Side-chain requirements of a minibinder directed at a bacterial peptidase domain

The target was a bacterial peptidase S24/S26A/S26B/S26C domain-containing protein, represented by the sequence: MNKFERLKSELAQNGTGKMKAFGSSMLPILKSGSTLTFVRAEGYQIGDIVFCKVKGRYIDAHKVIKMDAHKGYLIANNHGHENGWTRIVYGKVVLGEYQHQVIYRSEVTGAK

The starting design was a minibinder of 92 residues: QLSEAERSLRSFVRRRESPRALRAVKIAFRVANLEIVSPEESRAANRELSRLGRSERFDDYFRRERRRLRDPEERERIEDVRESFEGGIDPN

Predicted complex (target, then binder):
Amino acid sequence: MNKFERLKSELAQNGTGKMKAFGSSMLPILKSGSTLTFVRAEGYQIGDIVFCKVKGRYIDAHKVIKMDAHKGYLIANNHGHENGWTRIVYGKVVLGEYQHQVIYRSEVTGAK
Amino acid sequence: QLSEAERSLRSFVRRRESPRALRAVKIAFRVANLEIVSPEESRAANRELSRLGRSERFDDYFRRERRRLRDPEERERIEDVRESFEGGIDPN
Repeated sequence: MNKFERLKSELAQNGTGKMKAFGSSMLPILKSGSTLTFVRAEGYQIGDIVFCKVKGRYIDAHKVIKMDAHKGYLIANNHGHENGWTRIVYGKVVLGEYQHQVIYRSEVTGAK
Repeated sequence: QLSEAERSLRSFVRRRESPRALRAVKIAFRVANLEIVSPEESRAANRELSRLGRSERFDDYFRRERRRLRDPEERERIEDVRESFEGGIDPN
């Protein structure tokens, strides 16, 4: 079972889950190899970093930059690249740890 | 300046796989070293890493290397790369 399917199941069953994320798209906010703690929420806000599916592909941790009642959430990386709109969001990052040190905590209001 | 983990994996791949697979492994280590890679590089690497990750040969390799590497940082690095084979690099 791949790590995305595992995280999706953890979020569905427990409302929380953890996963390591790899990539450069969220630098400097999140570093490759960070362990991310996710929580399932009833809704998400601009500025949340979310685990979602866009155009049939899992996105492990990218930003919500816009919202629309019909289209859902517009997902983008930290470098200006838009992944697209989705209604399929599984959870948001509340804690990021890199080399056993906290480097990110959720700020759900006033998001950029 | 290559880590022991990177030198070992690159050597293993070079002997057994295409140049394309070797390039994908190099990209995975660049990302592990907190370098920015392009969306195109990430997508190309992911195709190869996913294919390698389905290989029993690579499962055996990673298991063996985790035992052989003594430095905790090298062990963590090789484990991070192993996990990227399963989940891929975020393509941006």

The site on the target consisted largely of loops, which included the stretch from Phe22 to Ser25, together with Leu27, Lys31, Ser32, Asp60, Asn77, His79, His81 and Gln99. Strands contributed residues such as Lys20, Ile59, His62, Asn83 and Tyr98, and Lys3 and Phe4 lay in a helical segment. All structures and binding outcomes described here were computed, and none was measured.

1. The first trial introduced Ser84Met into helix 5 of the binder. The starting design could not be placed reliably on the target, so no contacts could be assigned to the serine. When the mutation was modeled, the complex was stabilized, and the variant became the running best. Met84 packed against the target's Phe22, which suggested that a longer, nonpolar side chain could cover aromatic surface in a way that a small hydroxyl group could not.

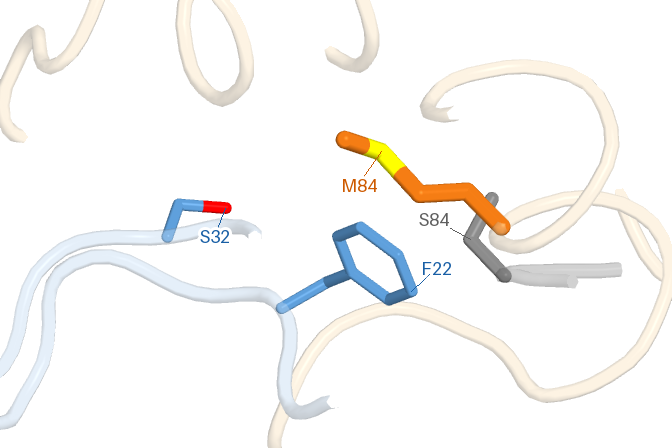
Ser84Met is shown beside target Phe22 and Ser32, with the old side chain in gray, the new one in orange and target residues in blue. The close-ups each come from a single predicted structure, whose polar contacts are dashed; the description keeps to bonds found in a majority of the models.

2. Leu34Met was combined with Glu83Tyr. Leu34, in a binder loop, had rested against target Lys31, Ser32 and Tyr98, while Glu83, in helix 5, had formed a salt bridge with target Lys20 and touched Phe22. The variant showed greatly reduced predicted binding and was set aside. No dependable bound structure emerged. Removal of the charge pair and reshaping of the loop contact were both plausible causes, which this trial alone could not separate.

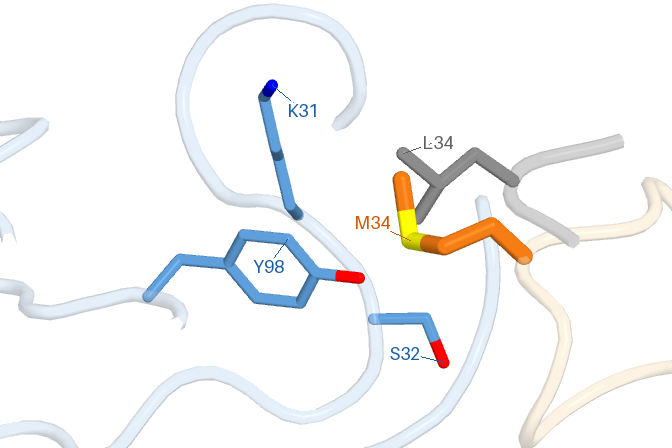
Leu34Met is shown with target Lys31, Ser32 and Tyr98.

3. Asp80Ala removed a carboxylate from helix 5, where the aspartate had paired with target Lys20 and lain against Phe22. This mutation worsened predicted binding sharply and was not retained. The binder no longer had a well-defined position on the target. Alanine can neither balance the charge of a lysine nor accept its hydrogen bonds through the side chain, so the salt bridge had probably helped to anchor the helix.

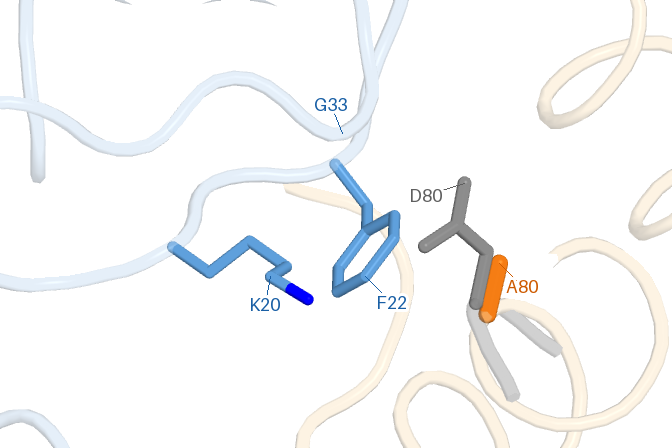
Asp80Ala is shown with target Lys20, Phe22 and Gly33.

4. Gly87Glu and Pro91Val were made together. Gly87, in helix 5, had no consistent partner, and Pro91, in the following loop, had only grazed target Tyr58, Ile59 and His62. According to the model, the pair left the interface about as strong as before, and the running best stood. Glu87 brushed target Lys3, while Val91 made no persistent contact. Elsewhere, binder Glu76 gained a hydrogen bond to target His100, and binder Asn92 exchanged a backbone hydrogen bond to target Asn83 for packing against Ile59. These changes appeared either to cancel or to matter little.

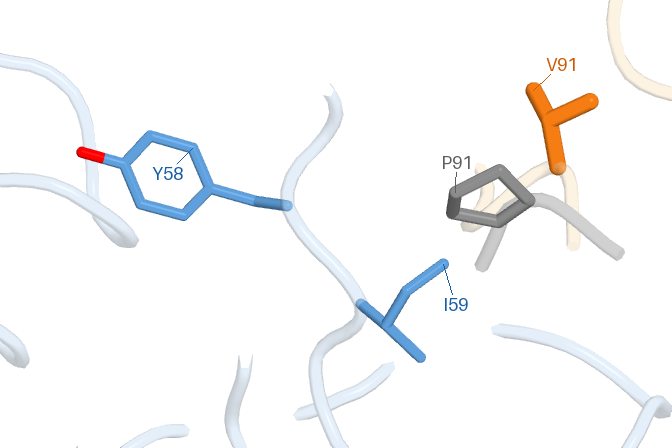
Pro91Val is shown with target Tyr58 and Ile59.

5. Asp90Ala altered the binder's C-terminal loop. Asp90 had shared a backbone-to-backbone hydrogen bond with target Phe22 and had packed against both Phe22 and Asp60, despite the like charge of the latter. In the model of this mutant, the complex was destabilized, so aspartate was kept. Ala90 preserved the backbone bond but lost the packing, and binder Asn92 lost its backbone hydrogen bond to target Asn83. The aspartate's contacts were apparently worth more than any relief from charge repulsion.

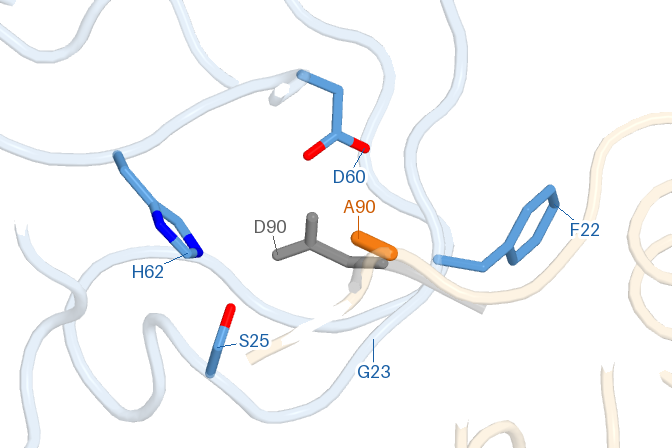
Asp90Ala is shown with target Phe22, Gly23, Ser25, Asp60 and His62.

6. Leu34Met was next made alone, replacing the loop leucine that lay against target Lys31, Ser32 and Tyr98. The variant showed a large loss of predicted binding and was rejected. Its placement was too uncertain to reveal new contacts. Since both residues are nonpolar and similar in size, the branched shape and lower flexibility of leucine probably mattered. This mutation was sufficient to produce a loss like that of trial 2, leaving the effect of Glu83Tyr unknown.

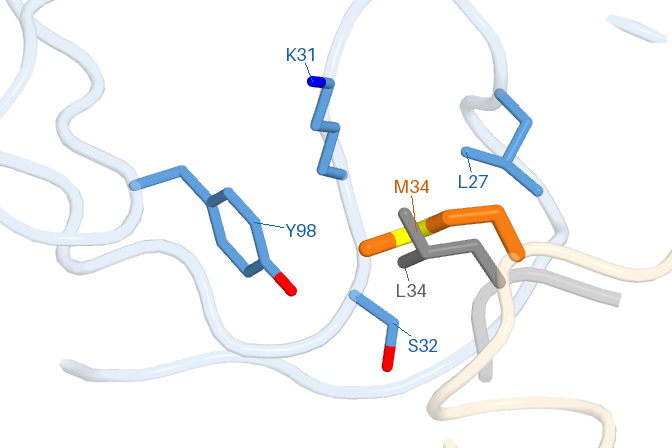
Leu34Met is shown with target Leu27, Lys31, Ser32 and Tyr98.

7. Val31Ser placed a small polar residue in helix 2, where valine had packed against target Gly23. The substitution made computed binding much worse, and valine was retained. The model could not settle on a bound arrangement. Glycine leaves the target's backbone open to close approach, and the methyl groups of valine probably covered that surface better than serine, whose hydroxyl is costly to bury without a partner.

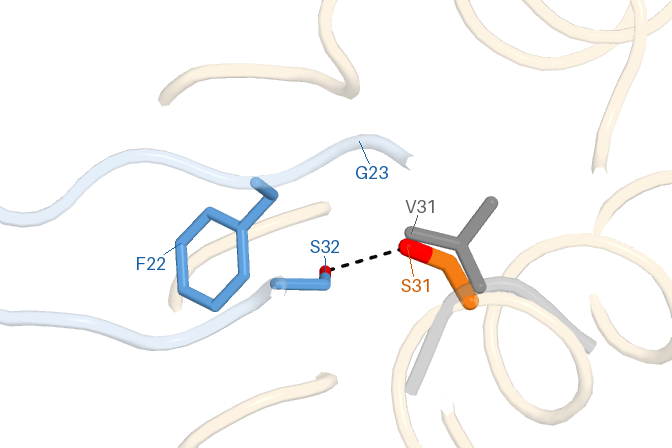
Val31Ser is shown with target Phe22, Gly23 and Ser32.

8. Asp80Gly and Met84Phe were paired in helix 5. Both original residues had contacted target Phe22, and Asp80 had also formed a salt bridge with Lys20. The model indicated a much weaker interface, and neither mutation was carried forward. No reliable complex was obtained. Trial 3 suggested that losing Asp80 could explain the result, and glycine may also have loosened the helix, so phenylalanine at position 84 could not be judged separately.

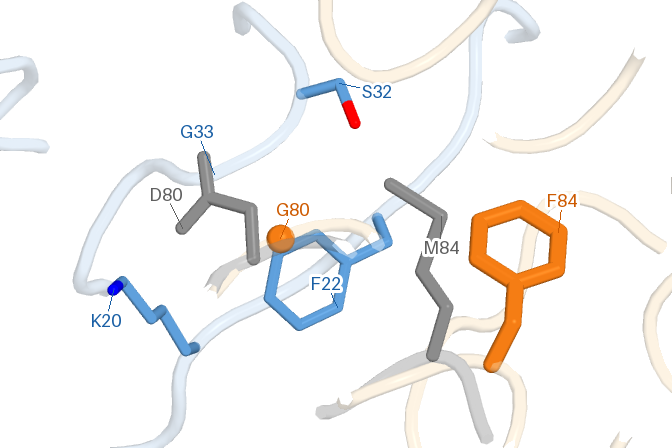
Asp80Gly and Met84Phe are shown with target Lys20, Phe22, Ser32 and Gly33.

9. Asp90Leu put a hydrophobic side chain at the loop position that had bonded to the backbone of target Phe22 and lain against Phe22 and Asp60. When it was modeled, the complex was severely destabilized, and the running best was unchanged. The leucine's contacts could not be established. The loss exceeded that seen with alanine, suggesting that nonpolar bulk suited these partly polar surroundings even less than simple truncation did.

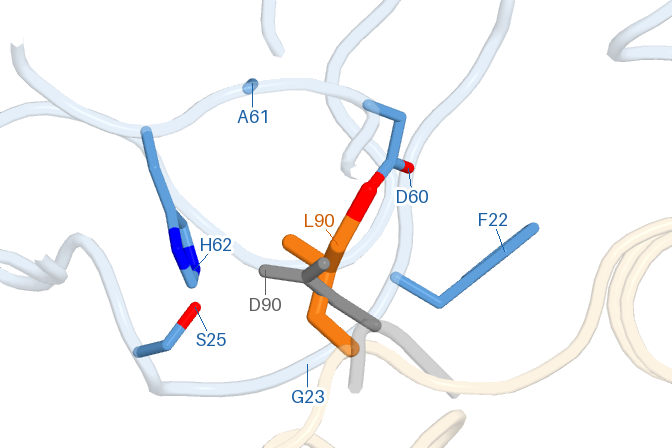
Asp90Leu is shown with target residues including Phe22, Ser25, Asp60 and His62.

10. Leu34Tyr introduced an aromatic ring where the binder's leucine had met target Lys31, Ser32 and Tyr98. The variant showed reduced predicted binding and was not adopted. Tyr34 kept only the contact with Tyr98, and the binder shifted. Binder Val31 left target Gly23, binder Val37 lost its backbone hydrogen bond to target Ser24, and binder Glu83 lost its salt bridge with target Lys20. Instead, binder Glu76 paired with that lysine, and binder Glu86 packed against target Lys3 and hydrogen-bonded to its backbone. The ring seemed too large for the original fit, and the new contacts did not compensate.

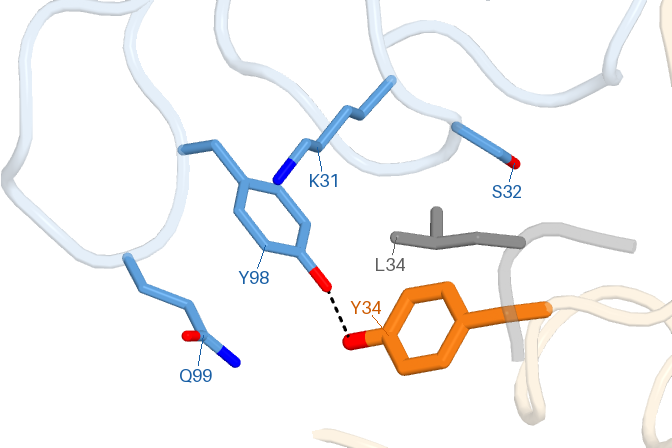
Leu34Tyr is shown with target Lys31, Ser32, Tyr98 and Gln99.

11. Met84Val was tested with Ile89Asn. Met84 had packed against target Phe22 from helix 5, and Ile89, in the adjoining loop, had lightly touched Phe22 and Gly23. Together the mutations worsened predicted binding greatly, and both were discarded. The binder could not be positioned with confidence. Valine is shorter than methionine and less suited to a helix, while asparagine is polar, so either mutation might have eroded the nonpolar cover around Phe22.

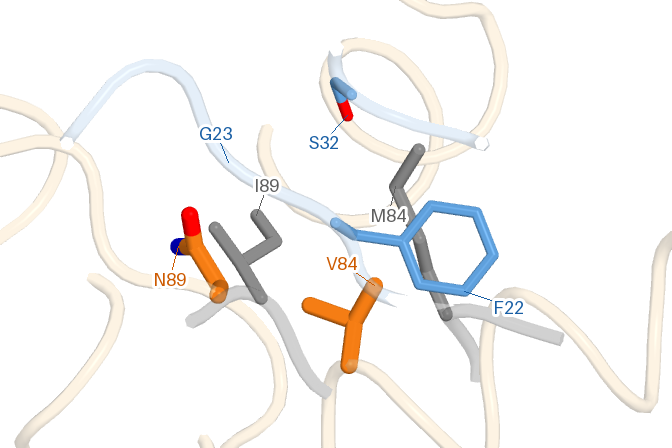
Met84Val and Ile89Asn are shown with target Phe22, Gly23 and Ser32.

12. Gly87Tyr was combined with Asp90Leu. The helix 5 glycine had made no lasting contact, whereas the loop aspartate had engaged target Phe22 and Asp60. The model predicted a far weaker interface, and the pair was dropped. The bound geometry was unresolved. Asp90Leu had already caused a large loss alone, so the trial showed only that tyrosine at position 87 did not rescue it.

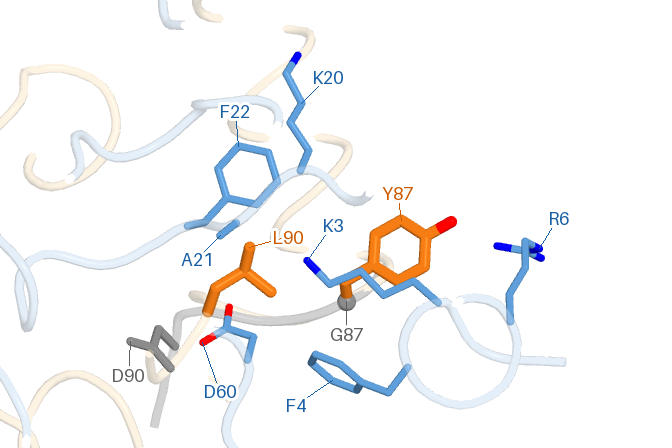
Gly87Tyr and Asp90Leu are shown with target residues including Lys3, Phe4, Lys20, Phe22 and Asp60.

13. Gly53Ser added a small side chain in helix 3, at a position without any regular contact with the target. When it was modeled, the complex was essentially unaffected, and glycine remained in the running best. Ser53 also found no partner, consistent with a position outside the interface.

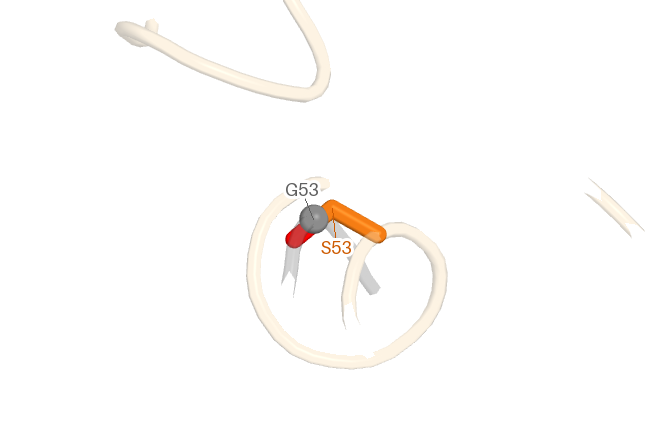
Gly53Ser is shown, with no target residue near enough to be drawn.

14. Pro91Tyr replaced the loop proline that had skimmed target Tyr58, Ile59 and His62. The variant showed roughly unchanged predicted binding and was not taken forward. Tyr91 made only marginal contact with target Arg57, and binder Ile36 ceased to pack against target Ser24. Together with trial 4, this suggested that position 91 was peripheral and tolerated quite different side chains.

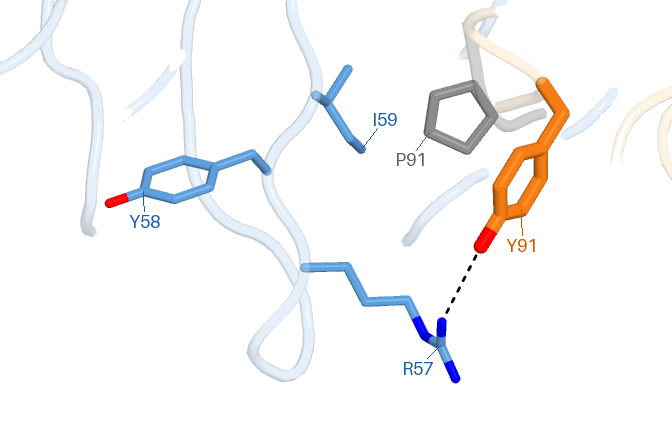
Pro91Tyr is shown with target Arg57, Tyr58 and Ile59.

15. Glu73Arg reversed a charge in helix 5, where the glutamate had no stable contact with the target. The mutation improved predicted binding and joined Ser84Met in the running best. Arg73 only just reached target Gln99. Elsewhere, binder Asn92 gained a backbone hydrogen bond to target Asn77 and packing against His81, while binder Asp90 stopped packing against target Asp60. The arginine's own contact hardly explained the gain, which may have arisen indirectly through altered electrostatics or seating of the C-terminal loop.

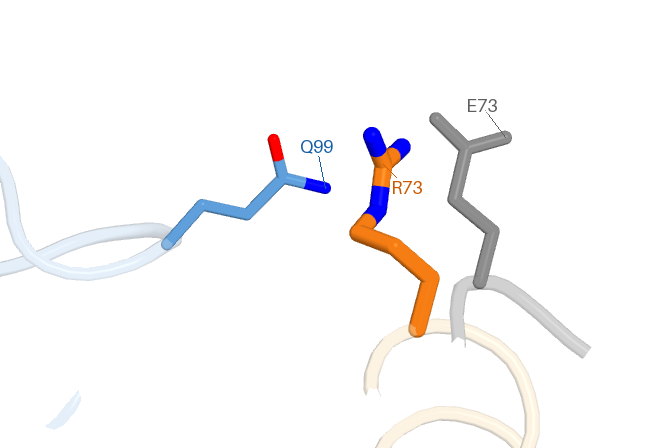
Glu73Arg is shown with target Gln99.

16. Ala32Leu and Ile36Met were introduced together. Ala32, in helix 2, had made glancing contact with target Tyr98, and Ile36, in the following loop, had rested on target Ser24. According to the model, the pair strengthened the interface, and the variant became the running best. Leu32 packed against target Phe22, while Met36 kept the Ser24 contact and extended to target Leu27 and His79. Both longer side chains plausibly buried additional surface, although neither could be credited individually.

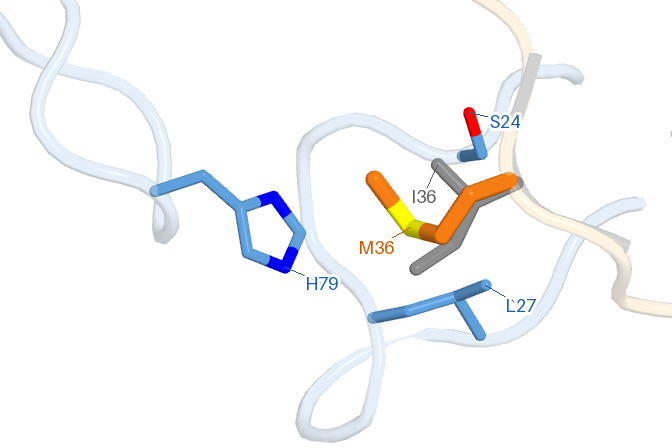
Ile36Met is shown with target Ser24, Leu27 and His79.

17. Leu34Gly removed the loop side chain that had contacted target Lys31, Ser32 and Tyr98. The variant showed much poorer predicted binding, and leucine was kept. Gly34 lost those contacts and merely brushed target Leu27. Lost packing and a more mobile loop were likely causes. With the methionine and tyrosine variants, this pointed to a need for both the size and the shape of leucine.

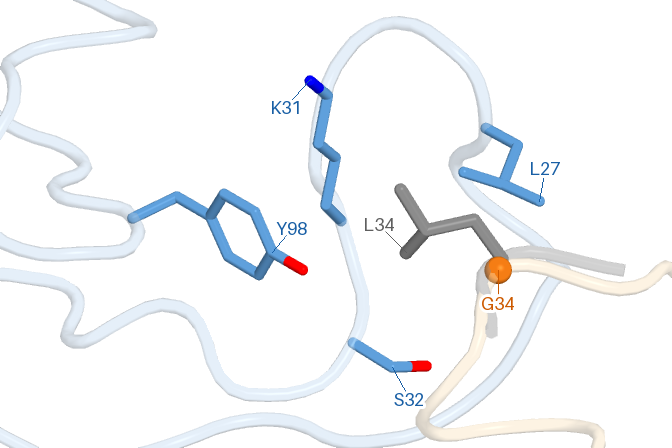
Leu34Gly is shown with target Leu27, Lys31, Ser32 and Tyr98.

The best design overall was that of trial 16, which carried Ala32Leu, Ile36Met, Glu73Arg and Ser84Met. Its interface was modeled with confidence, and its predicted binding was far better than that of the starting design.

Its sequence was: QLSEAERSLRSFVRRRESPRALRAVKIAFRVLNLEMVSPEESRAANRELSRLGRSERFDDYFRRERRRLRDPRERERIEDVREMFEGGIDPN

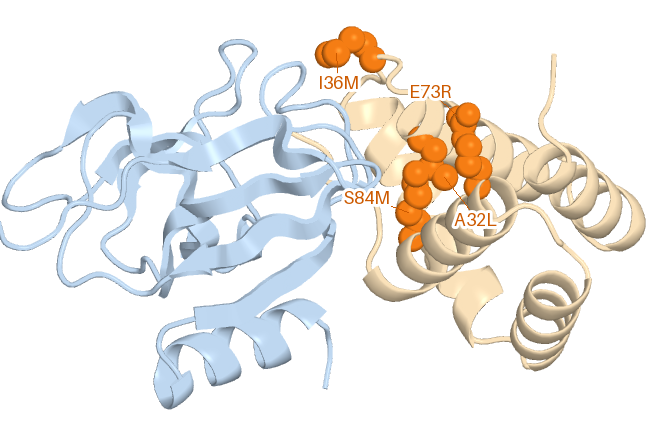
The whole final complex is shown with the target in pale blue, the binder in pale orange and the side chains that differ from the start as orange spheres.

Taken together, the predictions favored a binder that surrounded the target's Phe22 with packing contacts and offered negative charge to its Lys20. In the final design, binder Leu32 and Met84 supplied sizeable nonpolar side chains to Phe22, while Asp80 and Glu83 touched the same residue and formed salt bridges with Lys20. The evidence was firmer for Asp80, since Glu83 was never changed alone. The model also favored a nonpolar valine at binder position 31 against target Gly23, and leucine at position 34 against target Lys31, Ser32 and Tyr98. Binder Met36, favored jointly with Leu32, reached target Leu27 and His79, beside a backbone hydrogen bond from binder Val37 to target Ser24.

In the C-terminal loop, the predictions preferred aspartate at position 90, which in the final design bonded to the backbone of target Phe22 and to Ser25 and His62, despite the nearby Asp60. Binder Asn92 added contacts with target Asn77 and His81, and arginine was preferred to glutamate at position 73 for reasons that remained unclear. Positions 53 and 91 appeared permissive, and glutamate was tolerated at 87 alongside Val91. The changes to avoid, according to the model, were removing the carboxylate at 80, placing nonpolar residues at 90, making 31 small and polar, and replacing Leu34, even with a residue as similar as methionine.